The target is the gliding motility lipoprotein GldH from Lewinellaceae, possibly just one domain of it.

Target sequence: MRNTFQLNILAALALFLGGCNSNIVYKASKEIPGGVWSYQDTLLFDFNIEDTLSVYNLNLEIEHSPEFSYQNLYTRIFTGFPSGDRARQVVSLELADKSGMWQGKCGKNKCLLKIPIQENAYFNQRGAYSMTIEQYMRQDNLPGVYGFTLSIEKQDRQREIKESGK

Starting minibinder: MIEIVTYKGRYYALRDDGTVTEVADNAFSLDAEPGALSIRDLLDDDDPADRSPDEIQELIERALEAQ

Folding the sequences together gives this model.
């Protein structure tokens, strides 16, 4: 004899166990095939924003080889806006400090580093956005970069809207 | 295509016509800050090849000094 009473209890317990992670509005991982990043390999992240008043933190988590040859990884990041506008920016990801020590948590085969790329960012357009990441080093077929995870986390703050764009 | 560059912690949008405007302090808004900066004259002589971030940053610095 099945009893729907148990379903209600399980729903309440599931709510309790899972409710702490609701501030992440987007999280996706993209792997780089074979750990060799060519100029043609672009990493596409598509996301939708409906709340134009909240601020967000955007983090990139990079997975790289402990044998990566450079302290900084230059990337080119393209942003597609709901309006159809496109912007690009060169972003230097600092993987090692000035003494040459990896900033990430490194094991035998990989290092994992979470980099805040935007803090208290806001989206002034509602709708679909894209972020495309490509390597911008002077070396094609760049070995030692394994993938990226983009996370977008809503904060408990809202932006202040300034009068008339002065 | 809009090129976003940073200089001394501020964000600038370089447009294809050579106009540079300071934008909000995040890459996901194109809201202009007060005071448009133009570096068109500094760009007119160059090959259309991509410039390095250092070259763009230097052009912004020169344009700011000219204002």
């Amino acid at each position: 004899m099945r009893n729907t009473f148990q379903l209600n209890i399980l729903a309440a317990l599931a709510l309790f166990l899972g409710g702490c992670n609701s501030n992440i509005v987007y999280k996706a991982s993209k792997e780089i095939p074979g750990g060799v990043w060519s100029y043609q390999d672009t990493l596409l992240f598509d996301f939708n924003i409906e709340d134009t008043l909240s601020v967000y933190n955007l983090n990139l988590e990079i997975e790289h080889s402990p044998e990566f040859s450079y302290q900084n990884l230059y990337t080119r990041i393209f942003t597609g806006f709901p309006s159809g506008d496109r912007a690009r920016q060169v972003v230097s990801l600092e993987l090692a400090d000035k003494s040459g020590m990896w900033q990430g948590k490194c094991g035998k085969n990989k290092c994992l580093l979470k980099i805040p790329i935007q803090e208290n960012a806001y989206f002034n357009q509602r709708g679909a956005y894209s972020m495309t990441i490509e390597q911008y080093m002077r070396q094609d077929n760049l070995p030692g970069v394994y993938g990226f995870t983009l996370s977008i986390e809503k904060q408990d703050r809202q932006r202040e809207i300034k009068e008339s764009g002065k | 295509m809009i090129e976003i560059v940073t200089y001394k912690g501020r964000y600038y949008a370089l447009r294809d016509d050579g106009t540079v405007t300071e934008v909000a302090d995040n890459a996901f808004s194109l809201d202009a800050e007060p005071g448009a900066l133009s570096i068109r004259d500094l760009l007119d002589d160059d090959d259309p090849a991509d410039r390095s971030p250092d070259e763009i940053q230097e052009l912004i610095e020169r344009a700011l000094e000219a204002q």

Every structure and every change in binding we discuss comes from computation, and none has been measured in the lab.

## Step 1: P53T

We begin with P53T, which comes out ahead in the prediction. In the starting design, P53 sits in the binder's first helix and rests against V90 of the target. Threonine only grazes that valine, so closer contact is not the explanation. Replacing proline frees the backbone and adds a hydroxyl group, and either could matter, but the contacts don't tell us. We carry T53 forward, and this design becomes the parent, the one to which we compare the next mutation.

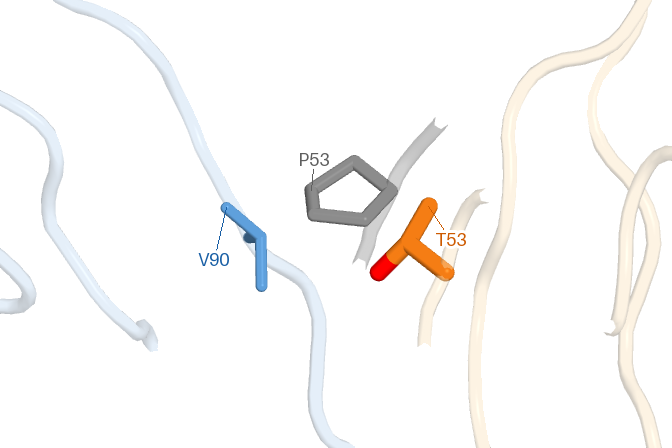
Binder mutation P53T beside target V90, with the old side chain in gray, the new one in orange and target residues in blue. Here and below, any dashes link polar atoms that lie close in one sampled model; the text counts only contacts that most of the models share.

## Step 2: E3G

E3G is predicted to be severely damaging. In the parent, E3 lies in the binder's first strand and forms a salt bridge with the target's R88. With glycine there, the model cannot place the binder with confidence, so we have no new contacts to read. Glycine removes the whole side chain and is also a poor strand former, and either loss could be responsible. We keep the parent.

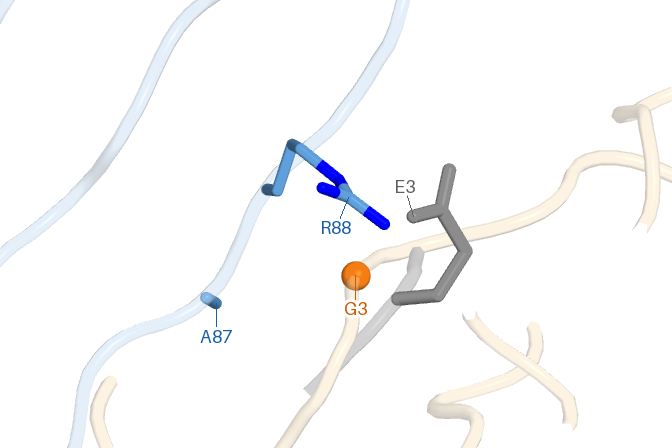
E3G with target A87 and R88, the variant laid onto the parent's pose.

## Step 3: D25N

The prediction for D25N is essentially neutral. Residue 25 is in a binder loop, and it only brushes the target's Q118, whether as aspartate or asparagine. Elsewhere, the binder's E3 gains some packing against target R88, to no clear benefit. The charge at position 25 seems to matter little, and the parent stays.

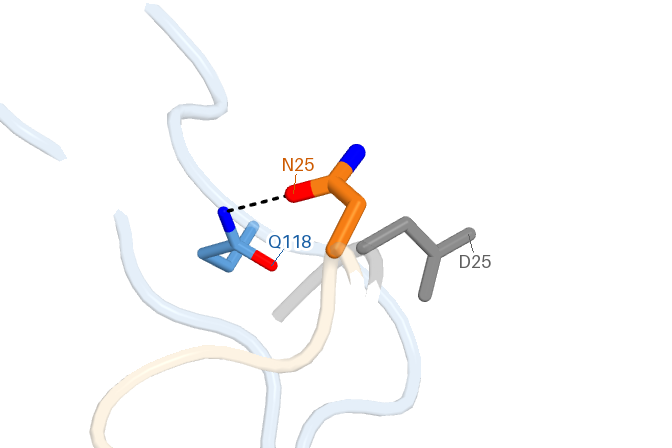
D25N next to target Q118.

## Step 4: M1P

Now take M1P, which is predicted to destabilize the complex sharply. The binder's first residue is well embedded in the interface: its methionine lies against F78, R86, A87 and R88 of the target. The proline variant yields no reliable binding arrangement. A reasonable inference is that a short, rigid ring cannot cover the surface that a long, flexible, nonpolar chain does. M1 remains.

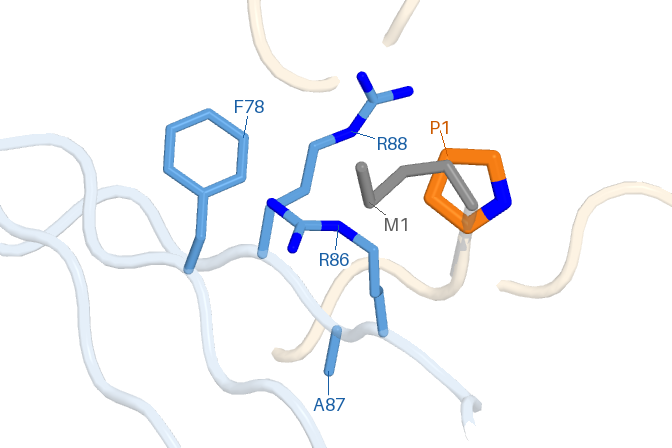
M1P with target F78, R86, A87 and R88.

## Step 5: I2T

I2T is predicted to be tolerated, with no real gain or loss. The binder's I2 pairs with a target strand, making backbone hydrogen bonds to R86 and R88 while it leans on A87. Threonine keeps the A87 contact and the bond to R88, though not the one to R86.

There are shifts elsewhere too. The binder's N26 gains hydrogen bonds to the backbone of target N120 and Y122, its E3 settles against R88, and its S29 loses packing with Y122. Threonine, like isoleucine, branches at the beta carbon and suits a strand, which may be why it can stand in. We stay with I2.

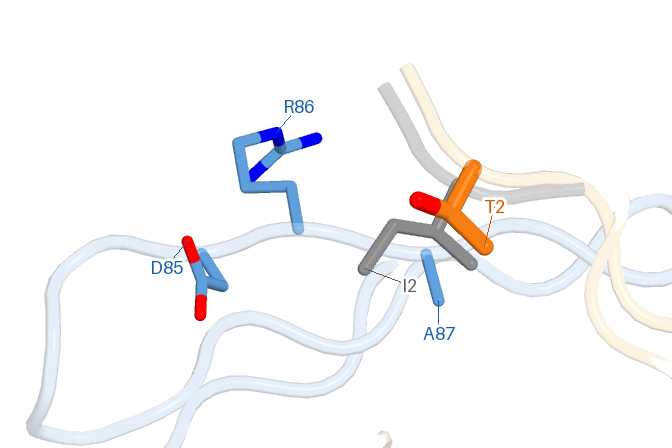
I2T alongside target D85, R86 and A87.

## Step 6: I2W

With I2W at the same position, the design falls behind in the prediction. Yet tryptophan keeps the backbone bonds to target R86 and R88 and the contact with A87, and the binder's D25 even gains a backbone hydrogen bond to target Q118. The contacts don't explain this loss. Taken with the threonine result, it suggests that a compact, branched residue fits here better than a large ring. The parent is unchanged.

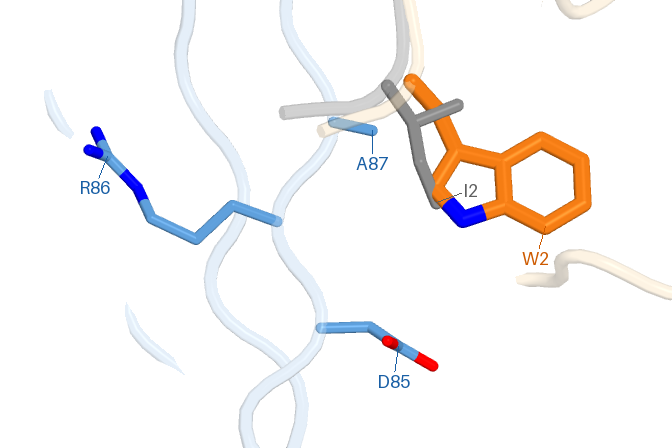
I2W alongside target D85, R86 and A87.

## Step 7: I4F

Further along the strand, I4F is predicted to be damaging. The binder's I4 nestles against target A87 and Q89, and its backbone hydrogen-bonds to R88. With phenylalanine, the placement of the binder becomes uncertain. Perhaps the ring is too bulky to let the strands lie together, but we have no dependable structure to check that against. We keep I4.

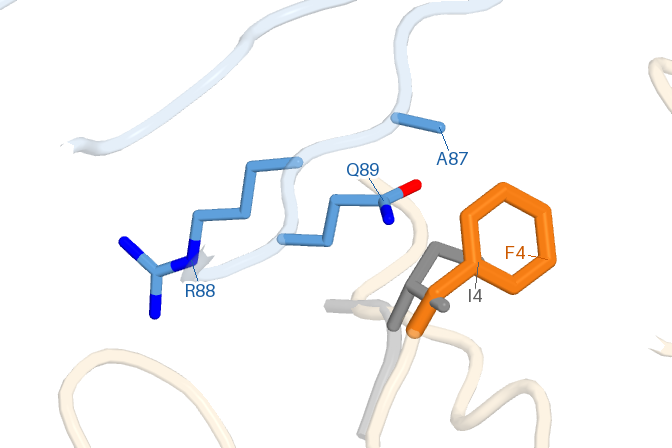
I4F with target A87, R88 and Q89.

## Step 8: E3M

Back at position 3, E3M is predicted to stabilize the complex. Notice that this gives up the salt bridge to target R88. The methionine lies against that arginine instead. Meanwhile, the binder's S29 gains a backbone hydrogen bond to target N124, and its I4 loses contact with A87.

Arginine has a hydrocarbon stem and a flat head, both of which can meet a nonpolar side chain, while an exposed salt bridge often earns little in competition with water. So the problem with glycine was probably not simply the missing charge. M3 joins T53 in the new parent.

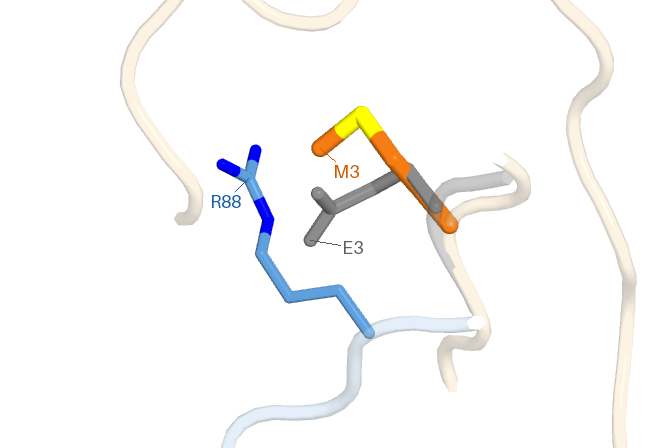
E3M against target R88.

## Step 9: D25N

We try D25N on this new parent, and again the prediction hardly moves. The asparagine now skims the target's N120, A121 and Y122 as well as Q118, but all of these contacts are glancing. On both parents, then, acid and amide look interchangeable. D25 stays.

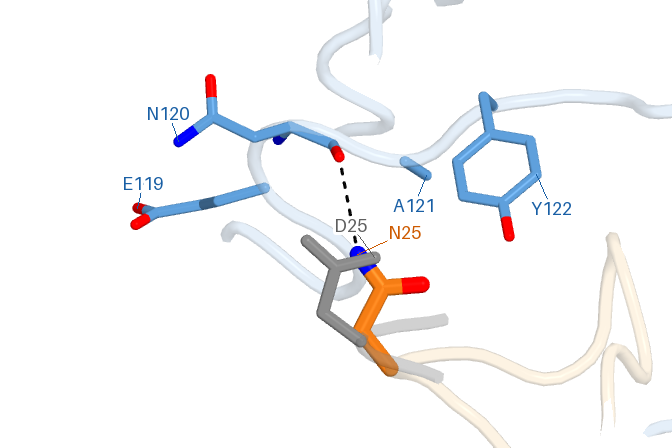
D25N near target E119, N120, A121 and Y122.

## Step 10: F28V

F28V comes out far behind in the prediction. From the binder's loop, F28 reaches into a largely hydrophobic patch formed by the target's L58, T79, Q118, F123 and M131. With valine, the model finds no convincing way to dock the binder. Valine is hydrophobic too, so the likely issue is size and shape: it cannot fill the space that the aromatic ring occupies. We retain F28.

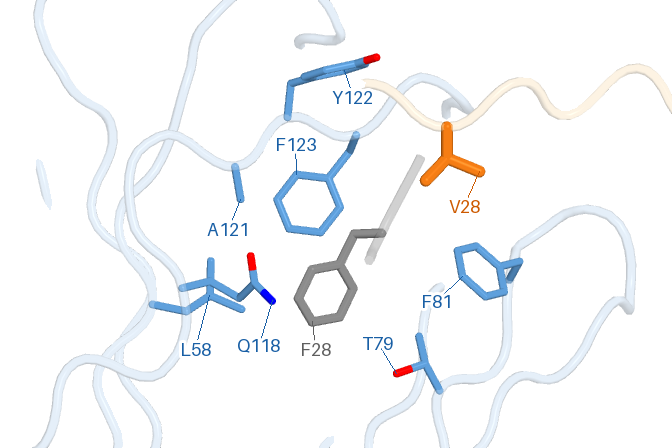
F28V among target L58, T79, F81, Q118 and F123, the variant laid onto the parent's pose.

## Step 11: A27H

Next door, A27H is predicted to be tolerated and leaves us about level. The binder's A27 makes only faint contact with target F81, Q89 and Q118, whereas histidine extends to I77 and M131. The binder's N26 leaves target A121 to touch and hydrogen-bond with Q89, and its I4 regains A87, but its F28 loses contact with T79. The gains may simply be offset by the losses. We continue with A27.

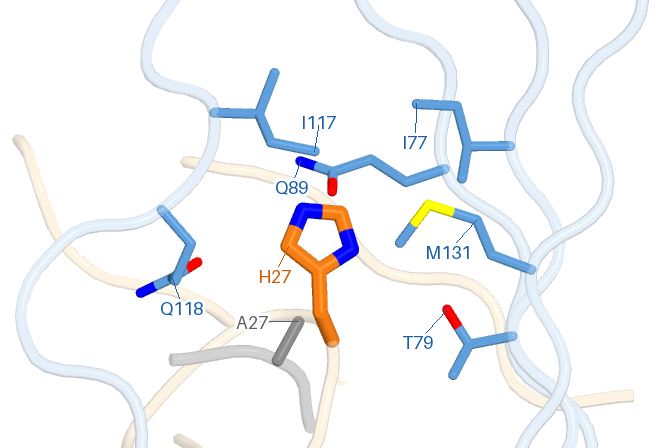
A27H with target I77, T79, Q89, Q118 and M131.

## Step 12: M3R

M3R is predicted to destabilize the complex. Like methionine, the new arginine lies along the target's R88, and the binder's I4 recovers its contact with A87. But we have now put one positive charge close to another, and repulsion is the likely cost. Across the variants at position 3, a long neutral chain does best, a negative one is workable, a positive one falls short of neutral, and glycine does very poorly. M3 stays.

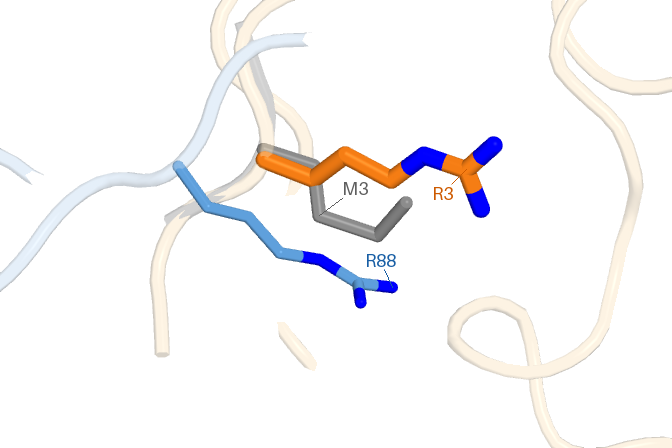
M3R against target R88.

## Step 13: N26V

The prediction for N26V is that it is strongly damaging. In the parent, this binder loop residue touches target A121. With valine, the binder adopts a different pose, in which V26 contacts target I117 and forms a backbone hydrogen bond with it. Those contacts belong to another arrangement, so we can't read them as additions to the old one. Asparagine readily takes backbone shapes that valine resists, so it may be supporting the loop's conformation. We keep N26.

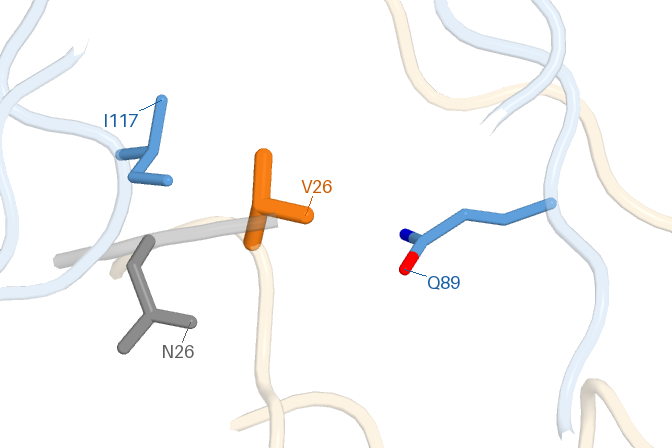
N26V with target Q89 and I117, the parent binder laid onto the new pose.

## Step 14: L30M

L30M comes out behind in the prediction. The binder's L30 rests on target F81, and so does the methionine, but the surrounding loop shifts. Binder D25 gains a backbone hydrogen bond to target Q118, and N26 bonds to the backbone of target N120 and Y122. At the same time, packing is lost between binder N26 and target A121, between F28 and M131, and between S29 and Y122. Leucine's shape may seat the loop better, in a way that extra hydrogen bonds don't replace. The parent stands.

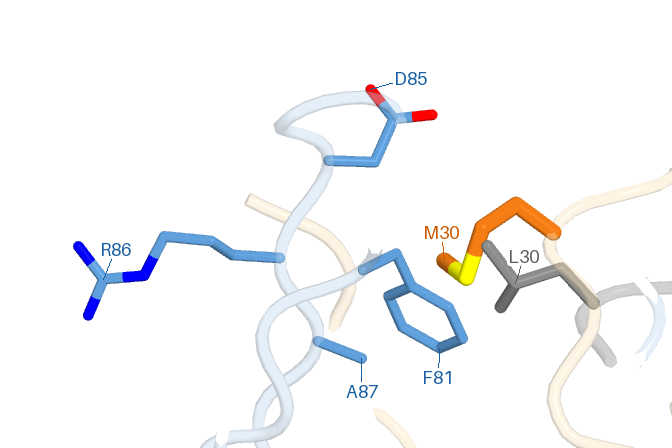
L30M with target F81, D85, R86 and A87.

## Step 15: T53D

Returning to the helix, T53D is predicted to be advantageous. The parent's threonine contacts only target V90. Aspartate keeps that contact, forms salt bridges with target R76 and R88, and both touches and hydrogen-bonds to Y136. The backbones of binder A49 and R51 also gain hydrogen bonds to target R88.

The chemistry makes sense: a carboxylate can complement these arginines and accept a bond from the tyrosine hydroxyl, whereas neither proline nor threonine offers a charge. That probably accounts for the gain. D53 goes into the parent alongside M3.

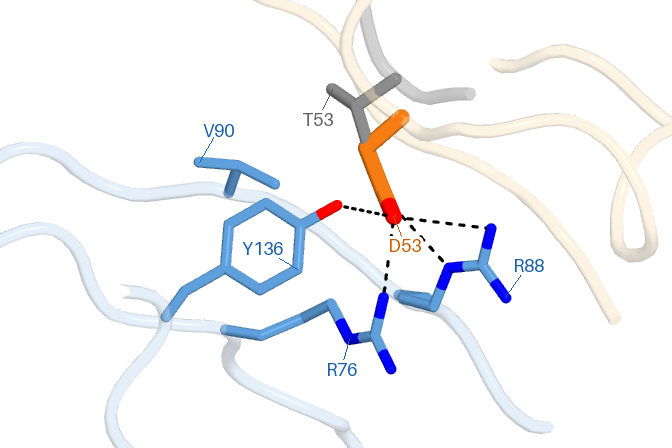
T53D with target R76, R88, V90 and Y136.

## Step 16: L30I

L30I is predicted to destabilize the complex severely. Where the binder's leucine lies against target F81, isoleucine makes no consistent contact with the target. Its neighbor S29 gains a hydrogen bond to target Y122 but loses its backbone bond to N124. These two side chains have the same atoms, but isoleucine branches closer to the backbone, which may spoil its reach or strain the loop. With methionine also behind, this position appears to need leucine's particular shape. We keep L30.

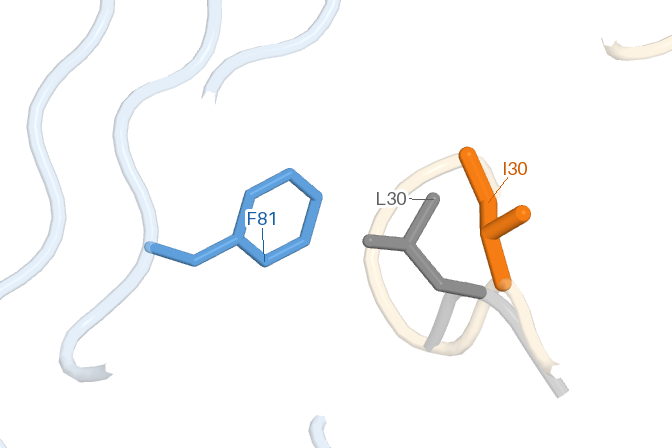
L30I beside target F81.

## What the predictions favor

The best design is the one from step 15. It carries E3M+P53D relative to the start and comes out far ahead of it in the prediction, with a confidently modelled interface.

Final minibinder: MIMIVTYKGRYYALRDDGTVTEVADNAFSLDAEPGALSIRDLLDDDDPADRSDDEIQELIERALEAQ

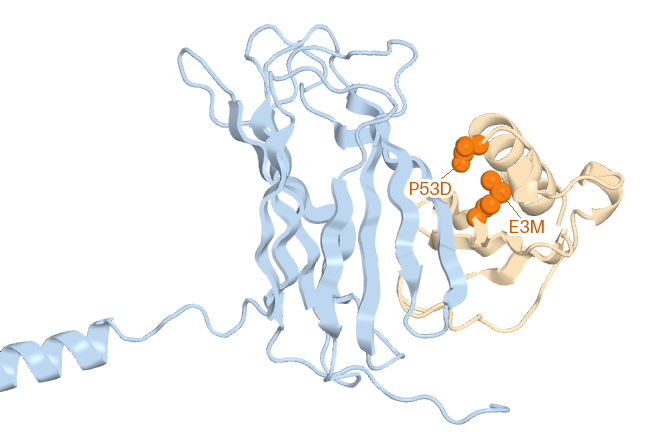
The whole final complex, with the target in pale blue, the binder in pale orange and the side chains that differ from the start as orange spheres.

So what does GldH want from a binder? First, the predictions favor a strand paired with target R86 through R88. That means a long nonpolar methionine at binder position 1, a compact branched residue at 2, methionine at 3 and isoleucine at 4. Avoid proline at 1, aromatic bulk at 2 and 4, and glycine or a positive charge at 3.

Second, they favor a well-fitted loop, with the binder's F28 in the patch around target L58, F123 and M131, its L30 on target F81, and asparagine at 26. Binder S29 and D31 add hydrogen bonds around target Y122 and N124, though we have not varied them. Positions 25 and 27 accept the changes we tried, but avoid valine at 26 or 28, and isoleucine or methionine at 30.

Third, they favor aspartate at binder position 53, facing target R76, R88 and Y136. The target's R88 is thus best served in several ways at once: hydrogen bonds to its backbone, a nonpolar side chain lying along it, and a negative charge supplied from the helix.